The binder covers a long helix of the putative septation protein SpoVG, the glutamate-rich stretch that follows it, and neighbouring loops and strands. It is a nanobody, and all three of its binding loops (CDR1, CDR2 and CDR3) meet this surface.

Target sequence: MEVTDVRLRRVNTEGRMRAIASITLDHEFVVHDIRVIDGNNGLFVAMPSKRTPDGEFRDIAHPINSNTRSKIQDAVLTEYHRLGELEEVEFEEAGAS

Starting nanobody: EVQLVESGGGVVQPGGSLRLSCAASGFALSTWLSYWYRQAAGIERELIAAINRNMRRLYVDSVKGRFTISRDNSENTMYLQMNSLRAEDTGLYYCARWFPYKSGGRWLAHLIWGQGTLVTVSS

Co-folded model of the target and the binder:
Amino acid sequence: MEVTDVRLRRVNTEGRMRAIASITLDHEFVVHDIRVIDGNNGLFVAMPSKRTPDGEFRDIAHPINSNTRSKIQDAVLTEYHRLGELEEVEFEEAGAS
Amino acid sequence: EVQLVESGGGVVQPGGSLRLSCAASGFALSTWLSYWYRQAAGIERELIAAINRNMRRLYVDSVKGRFTISRDNSENTMYLQMNSLRAEDTGLYYCARWFPYKSGGRWLAHLIWGQGTLVTVSS
Repeated sequence: MEVTDVRLRRVNTEGRMRAIASITLDHEFVVHDIRVIDGNNGLFVAMPSKRTPDGEFRDIAHPINSNTRSKIQDAVLTEYHRLGELEEVEFEEAGAS
Repeated sequence: EVQLVESGGGVVQPGGSLRLSCAASGFALSTWLSYWYRQAAGIERELIAAINRNMRRLYVDSVKGRFTISRDNSENTMYLQMNSLRAEDTGLYYCARWFPYKSGGRWLAHLIWGQGTLVTVSS
């Protein structure tokens, strides 16, 4: 399973949310409402969730293993940085001096 | 033991080159987004470069075209090749990488850091 597209909008608010995103999986499936949150231990990627009747949150879409979690977080945070303080550079030529 | 160790810093003249290394142990660098930061005296750390698990490379504008981030997965080591160095590149250079953990039923991550390697660009 590969993340084949990320659509991300950075938000500049006083809250902890720094971005909202959608990801496309294997060119075939989209997950909306993924968020980049500035948590107490740094940024994290939160999956879409809903509040349950007992007041807790439950993810409505989520990875089930650490490898898939890392693919999703990696793709979302790469796009987050690309749309802010960093610029992507394509690999040009090996061996150029 | 989870660790990042930077090396390769030193004193170099303006226009010179250095290659920094960041050796990782206890986890594979190839699995998560990794960074180079730098910190000049009296200033907050600045994110200058990133490489993700798919080898996409990103740079702050001030180093673009002069610095190259790379990763050797077989050596579990990340590099920063610094060319055309300027006095303003002087500082302590850190590598950093996301490290996963689970809290409250969610998969999360926080940055782990090396101790830094000093780069001094002076005539």

Every structure and binding verdict here comes from computation, not experiment. Residues are numbered sequentially along each chain, with no antibody numbering scheme. Each trial is made on, and compared with, the baseline: the best design so far.

Q: The binder's Arg53, in CDR2, hydrogen-bonds to target Asn67 and Ser70 and lies against Lys71 and Asp74, while its backbone bonds to Asp74. Does the R53P variant lose predicted affinity?

A: Yes, a great deal, and no reliable binding mode emerges. Proline restricts the backbone and has no amide hydrogen, so it probably disrupts the bond to Asp74.

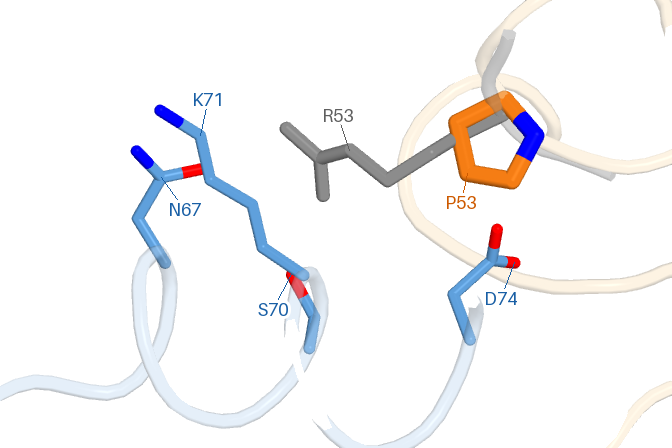
R53P overlaid on the baseline pose near target Asn67, Ser70, Lys71 and Asp74, with the old side chain gray, the new one orange and target residues blue. These views use one predicted model apiece and draw its polar contacts as dashes; the description keeps to bonds found in a majority of the models.

Q: Arg56 of CDR2 forms a salt bridge with target Glu88, close to the like-charged Arg82. Is R56N harmful or helpful to the modelled complex?

A: Very harmful. The nanobody cannot be placed with confidence, plausibly because short, neutral asparagine cannot replace the salt bridge.

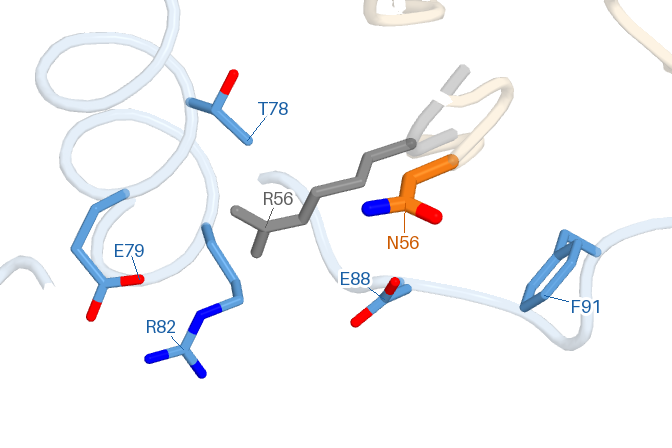
R56N beside target Thr78, Arg82 and Glu88.

Q: Tyr59 of CDR2 pairs backbones with target Glu87 and touches Val89, while Trp107 of CDR3 rests on Ser66 and Arg69. If Y59H and W107E went into the binder, would the complex be more or less stable?

A: Far less stable, by prediction, with no dependable arrangement. Both mutations trade a large aromatic surface for something smaller and more polar, and either could be responsible.

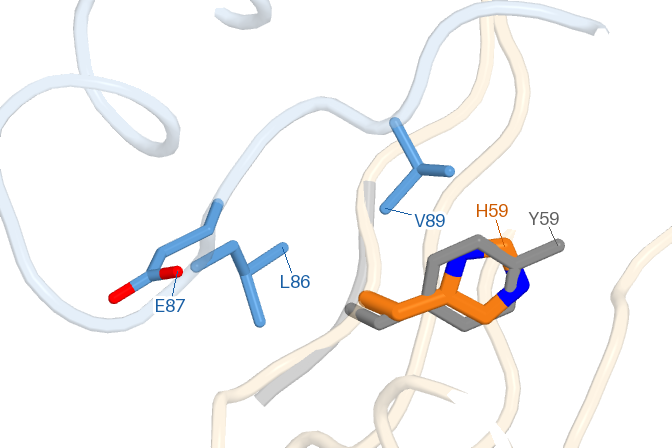
Y59H overlaid on the baseline pose near target Leu86, Glu87 and Val89.

Q: Tyr101 of CDR3 has no consistent contact with the target. Is Y101V deleterious to predicted binding?

A: Yes, deleterious, and the binding mode becomes uncertain. Target contacts do not explain this; the tyrosine may help shape its own loop.

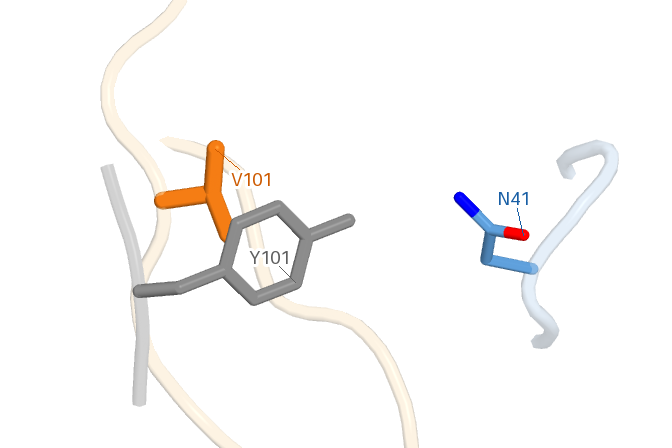
Y101V with target Asn41.

Q: Trp32 of CDR1 lies across Arg69, Ser70 and Gln73 on the target helix. With W32G, is predicted binding increased, decreased or unchanged?

A: Increased, and W32G enters the baseline. Gly32 only grazes target Asp74. The binder's Trp98 gains contact with Gln73 and loses Leu43, and its Thr31 loses a backbone hydrogen bond to Ser70. The bulky ring may have crowded the helix: a side chain can touch the target without helping.

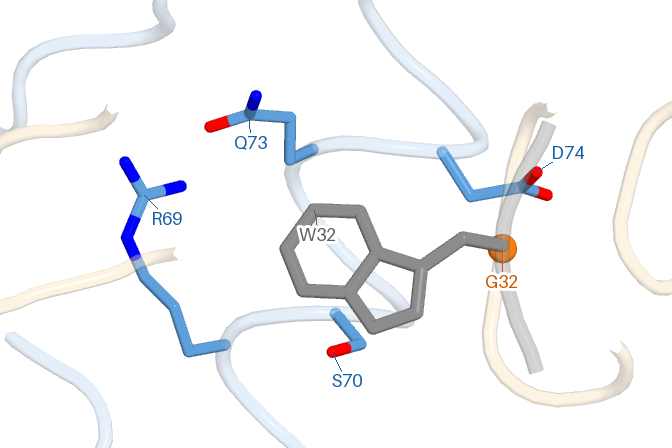
W32G beside target Arg69, Ser70, Gln73 and Asp74.

Q: The binder's Gly32 brushes target Asp74, and Gly105 of CDR3 just reaches Asp59. How would G32R with G105T change the interaction?

A: It is predicted to weaken greatly, leaving no clear docking position. Either new side chain could crowd the interface or restrict a loop shape that glycine allows.

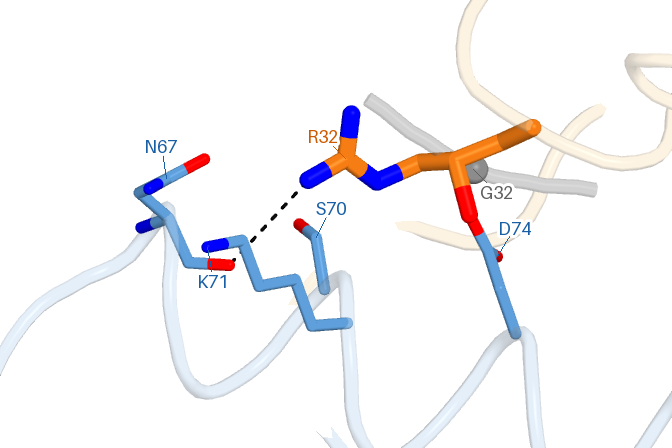
G32R beside target Asn67, Ser70, Lys71 and Asp74.

Q: Pro100 of CDR3 makes only glancing contact with target Arg69. Does the P100I variant lose affinity?

A: No, it gains predicted affinity and becomes the baseline. Ile100 sits against target Ser66, Arg69 and Ser70. In the binder, Thr31 recovers its bond to Ser70, Trp98 returns to Leu43, and Trp107 hydrogen-bonds to the backbone of Ile64. Isoleucine probably fills space along the helix, and removing proline may also relax the loop.

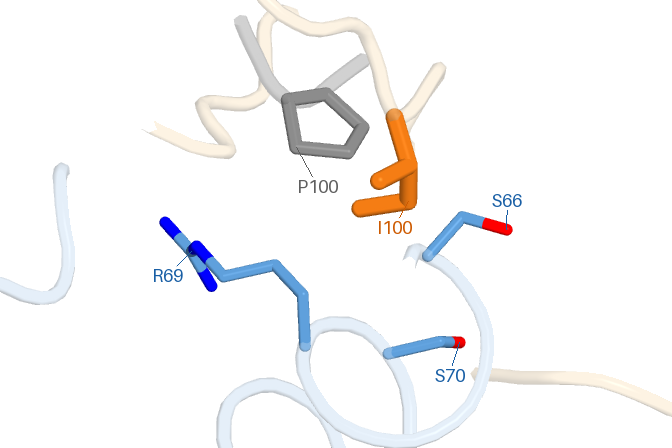
P100I beside target Ser66, Arg69 and Ser70.

Q: The binder's Gly32 now skims target Ser70 and Asp74, while its Ile100 covers Ser66, Arg69 and Ser70. Is G32A with I100Q harmful or helpful?

A: Harmful to the modelled complex. Ala32 keeps the same light contacts, but Gln100 retains only Ser70, and binder Trp107 loses its hold on Ile64. Poorer packing by polar glutamine is a likely cause, though a cost from alanine cannot be excluded.

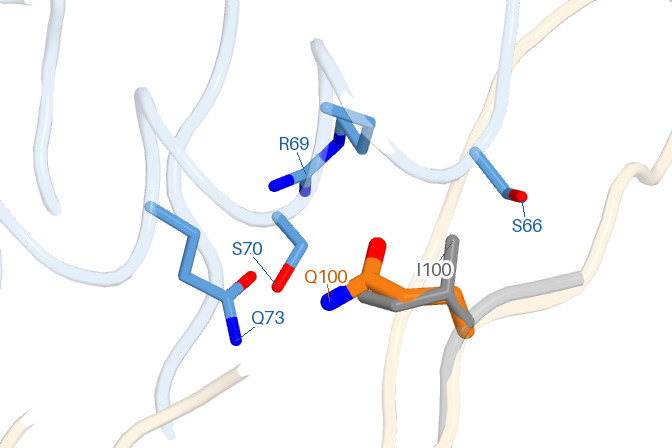
I100Q beside target Ser66, Arg69, Ser70 and Gln73.

Q: In CDR3, Trp98 contacts target Leu43, Gln73 and Leu77, and Leu108 grazes Arg69. If W98Y and L108R went in, would the complex be more or less stable?

A: More stable, as computed, and both join the baseline. Tyr98 nestles against target Gly42, Leu43 and Leu77 and hydrogen-bonds to the Leu43 backbone, while Arg108 scarcely reaches Phe44. Binder Asn52 gains a bond to Asp74, His110 meets Asn41, and Trp107 switches its bond from the backbone of Ile64 to that of Pro63. Binder Thr31 loses its Ser70 bond, and Ile100 leaves Ser66. Tyrosine's ring and hydroxyl seem suited to a nonpolar patch edged by backbone, but neither mutation can be credited alone.

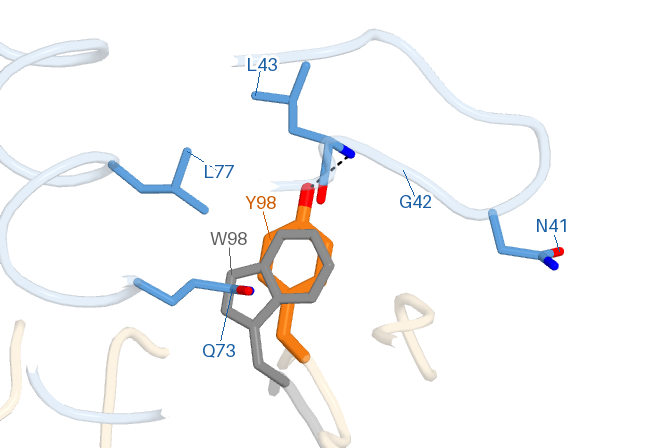
W98Y beside target Gly42, Leu43, Gln73 and Leu77.

Q: The binder's Gly32 lightly touches target Asp74, and its Tyr98 engages Gly42, Leu43 and Leu77. Is G32L with Y98R deleterious to predicted binding?

A: Yes, severely, and no trustworthy complex results. Arginine may put charge against the target's leucines, while Leu32 may bring back crowding at the helix.

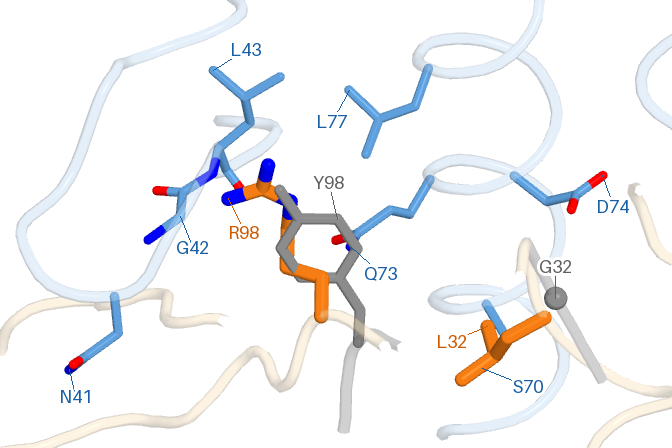
Y98R and G32L overlaid on the baseline pose near target Gly42, Leu43, Asp74 and Leu77.

Q: The binder's Tyr98 both packs and hydrogen-bonds at target Leu43, while its Arg108 brushes Phe44. With Y98S and R108M, is predicted binding increased, decreased or unchanged?

A: Decreased. Ser98 hydrogen-bonds to target Gln73 but keeps none of tyrosine's contacts, and Met108 finds no steady partner. The missing ring is the likelier cause, although the mutations are not tested separately.

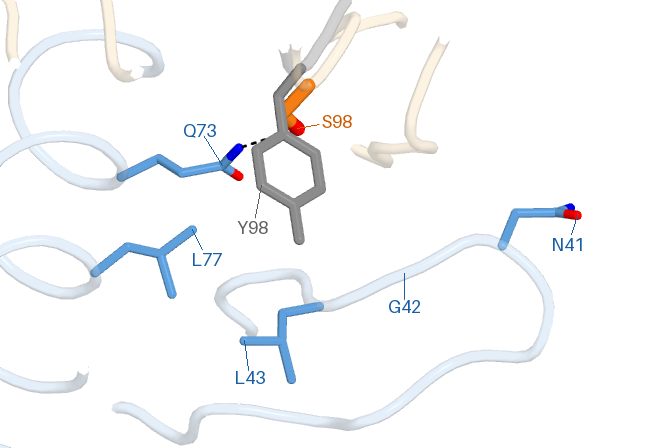
Y98S beside target Gly42, Leu43, Gln73 and Leu77.

Q: In CDR3, His110 leans on target Asn41, and Leu111 pairs backbones with that same residue. How would H110Y with L111S change the interaction?

A: It would weaken sharply, according to the prediction, and the nanobody's placement is unresolved. Serine can still make backbone bonds, so the cause may be an altered loop shape or a poor fit for the larger tyrosine.

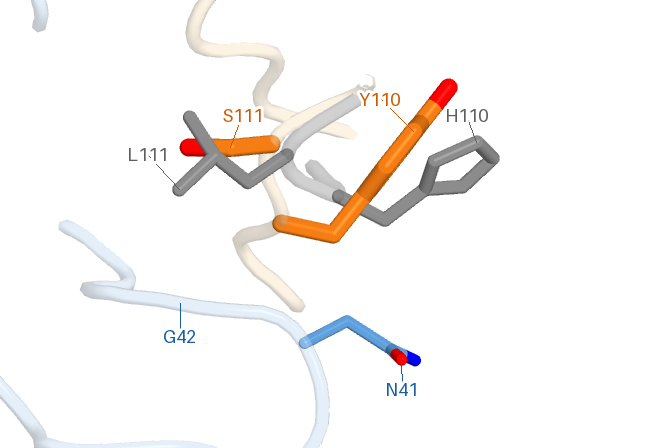
H110Y and L111S overlaid on the baseline pose near target Asn41 and Gly42.

Q: The binder's Arg53 now hydrogen-bonds to target Asn67, lies against Asp74 and the like-charged Lys71, and bonds to Asp74 through its backbone. Does the R53L variant lose affinity?

A: No, predicted affinity is roughly preserved, and the baseline keeps arginine. Leu53 retains the packing and the backbone bond, though the Asn67 bond goes, as does binder Arg106's salt bridge to Asp59. Less repulsion from Lys71 may offset these losses. Set beside proline, leucine suggests that the backbone matters more here than the charge.

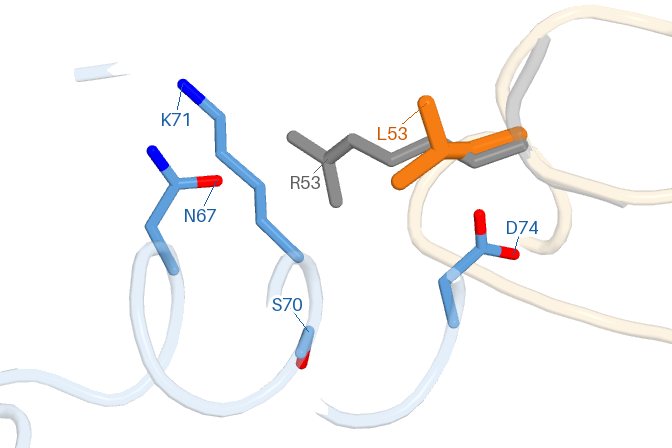
R53L beside target Asn67, Ser70, Lys71 and Asp74.

Q: In CDR1, Gly32 grazes target Asp74, and Tyr35 rests on and hydrogen-bonds to His81. Is G32R with Y35L harmful or helpful?

A: Very harmful to predicted binding. Arg32 bonds to target Ser70, but Leu35 hardly reaches His81. Binder Leu47 and Leu58 pick up His81 and Thr78, respectively, while Tyr98 loses its Gly42 contact and Leu43 bond. A weaker hold on His81, added bulk at binder position 32, or both may shift how the nanobody sits.

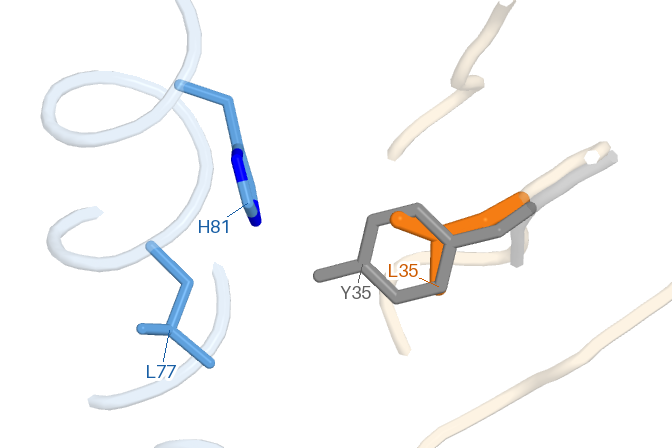
Y35L beside target Leu77 and His81.

Q: The binder's Arg56 lies along target Glu88 and forms a salt bridge with it, near Arg82. If R56K went in, would the complex be more or less stable?

A: Less stable in the model. Lys56 keeps both the packing and the salt bridge, but binder Asn52 loses its bond to Asp74. The local contacts do not explain the drop; arginine's reach and broad charged tip may matter beyond charge alone.

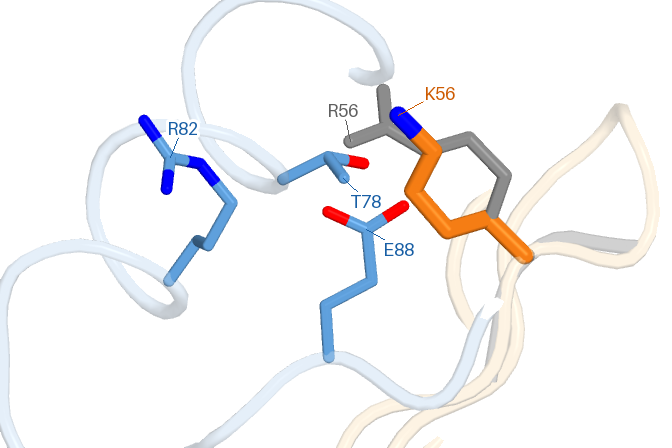
R56K beside target Thr78, Arg82 and Glu88.

Q: Leu58 of CDR2 sits among target Arg82, Leu86, Glu87 and Glu88. Is L58K deleterious to predicted binding?

A: Yes, strongly, with no convincing bound arrangement. Despite the nearby glutamates, this site probably favors nonpolar packing, and lysine would bring a positive charge close to Arg82.

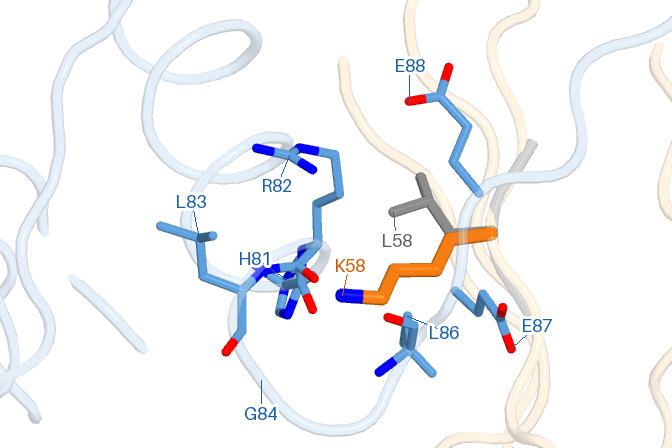
L58K overlaid on the baseline pose near target Arg82, Leu86, Glu87 and Glu88.

Q: The binder's Trp107 covers target Pro63, Asn65, Ser66 and Arg69 and hydrogen-bonds to the Pro63 backbone. How would W107F change the interaction?

A: Little change is predicted, and the baseline keeps tryptophan. Phe107 lacks the hydrogen bond but covers the same residues plus Ile64, suggesting that aromatic packing is enough here.

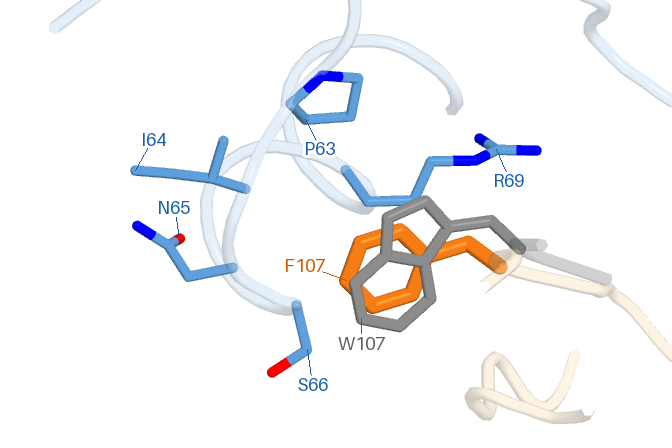
W107F beside target Pro63, Ile64, Asn65, Ser66 and Arg69.

The best design overall carries W32G, W98Y, P100I and L108R. It ranks far above the start in predicted binding, and its interface is modelled with confidence.

Final nanobody: EVQLVESGGGVVQPGGSLRLSCAASGFALSTGLSYWYRQAAGIERELIAAINRNMRRLYVDSVKGRFTISRDNSENTMYLQMNSLRAEDTGLYYCARYFIYKSGGRWRAHLIWGQGTLVTVSS

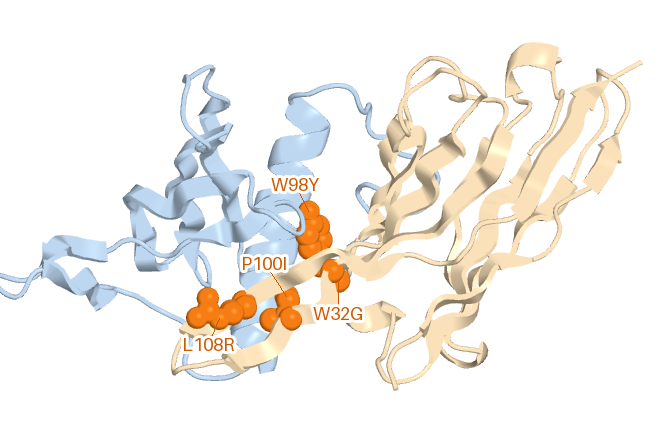
The whole final complex, with the target pale blue, the binder pale orange and the side chains that differ from the start as orange spheres.

The predictions favor a binder that fits closely along the SpoVG helix and holds the segments around it. At the helix, they prefer glycine to tryptophan at binder position 32 and isoleucine to proline at 100. Position 53 accepts arginine or leucine, both of which keep the backbone bond to target Asp74. Toward the target's acidic stretch, they favor arginine at binder position 56, facing Glu88, and nonpolar leucine at 58, between the backbone pairings made by Arg57 and Tyr59.

Paired mutations give less direct support to tyrosine at binder position 35, against target His81, and at 98, against Leu43 and Leu77, as well as to keeping the binder's His110 and Leu111 beside Asn41. Position 107 does about equally well with tryptophan or phenylalanine.

The predictions argue against proline at binder position 53, asparagine or even lysine at 56, lysine at 58, and combinations that add bulk at 32 or strip aromatic rings from the interface. They also favor keeping Tyr101, a reminder that a binder residue with no steady target contact is not necessarily free to change.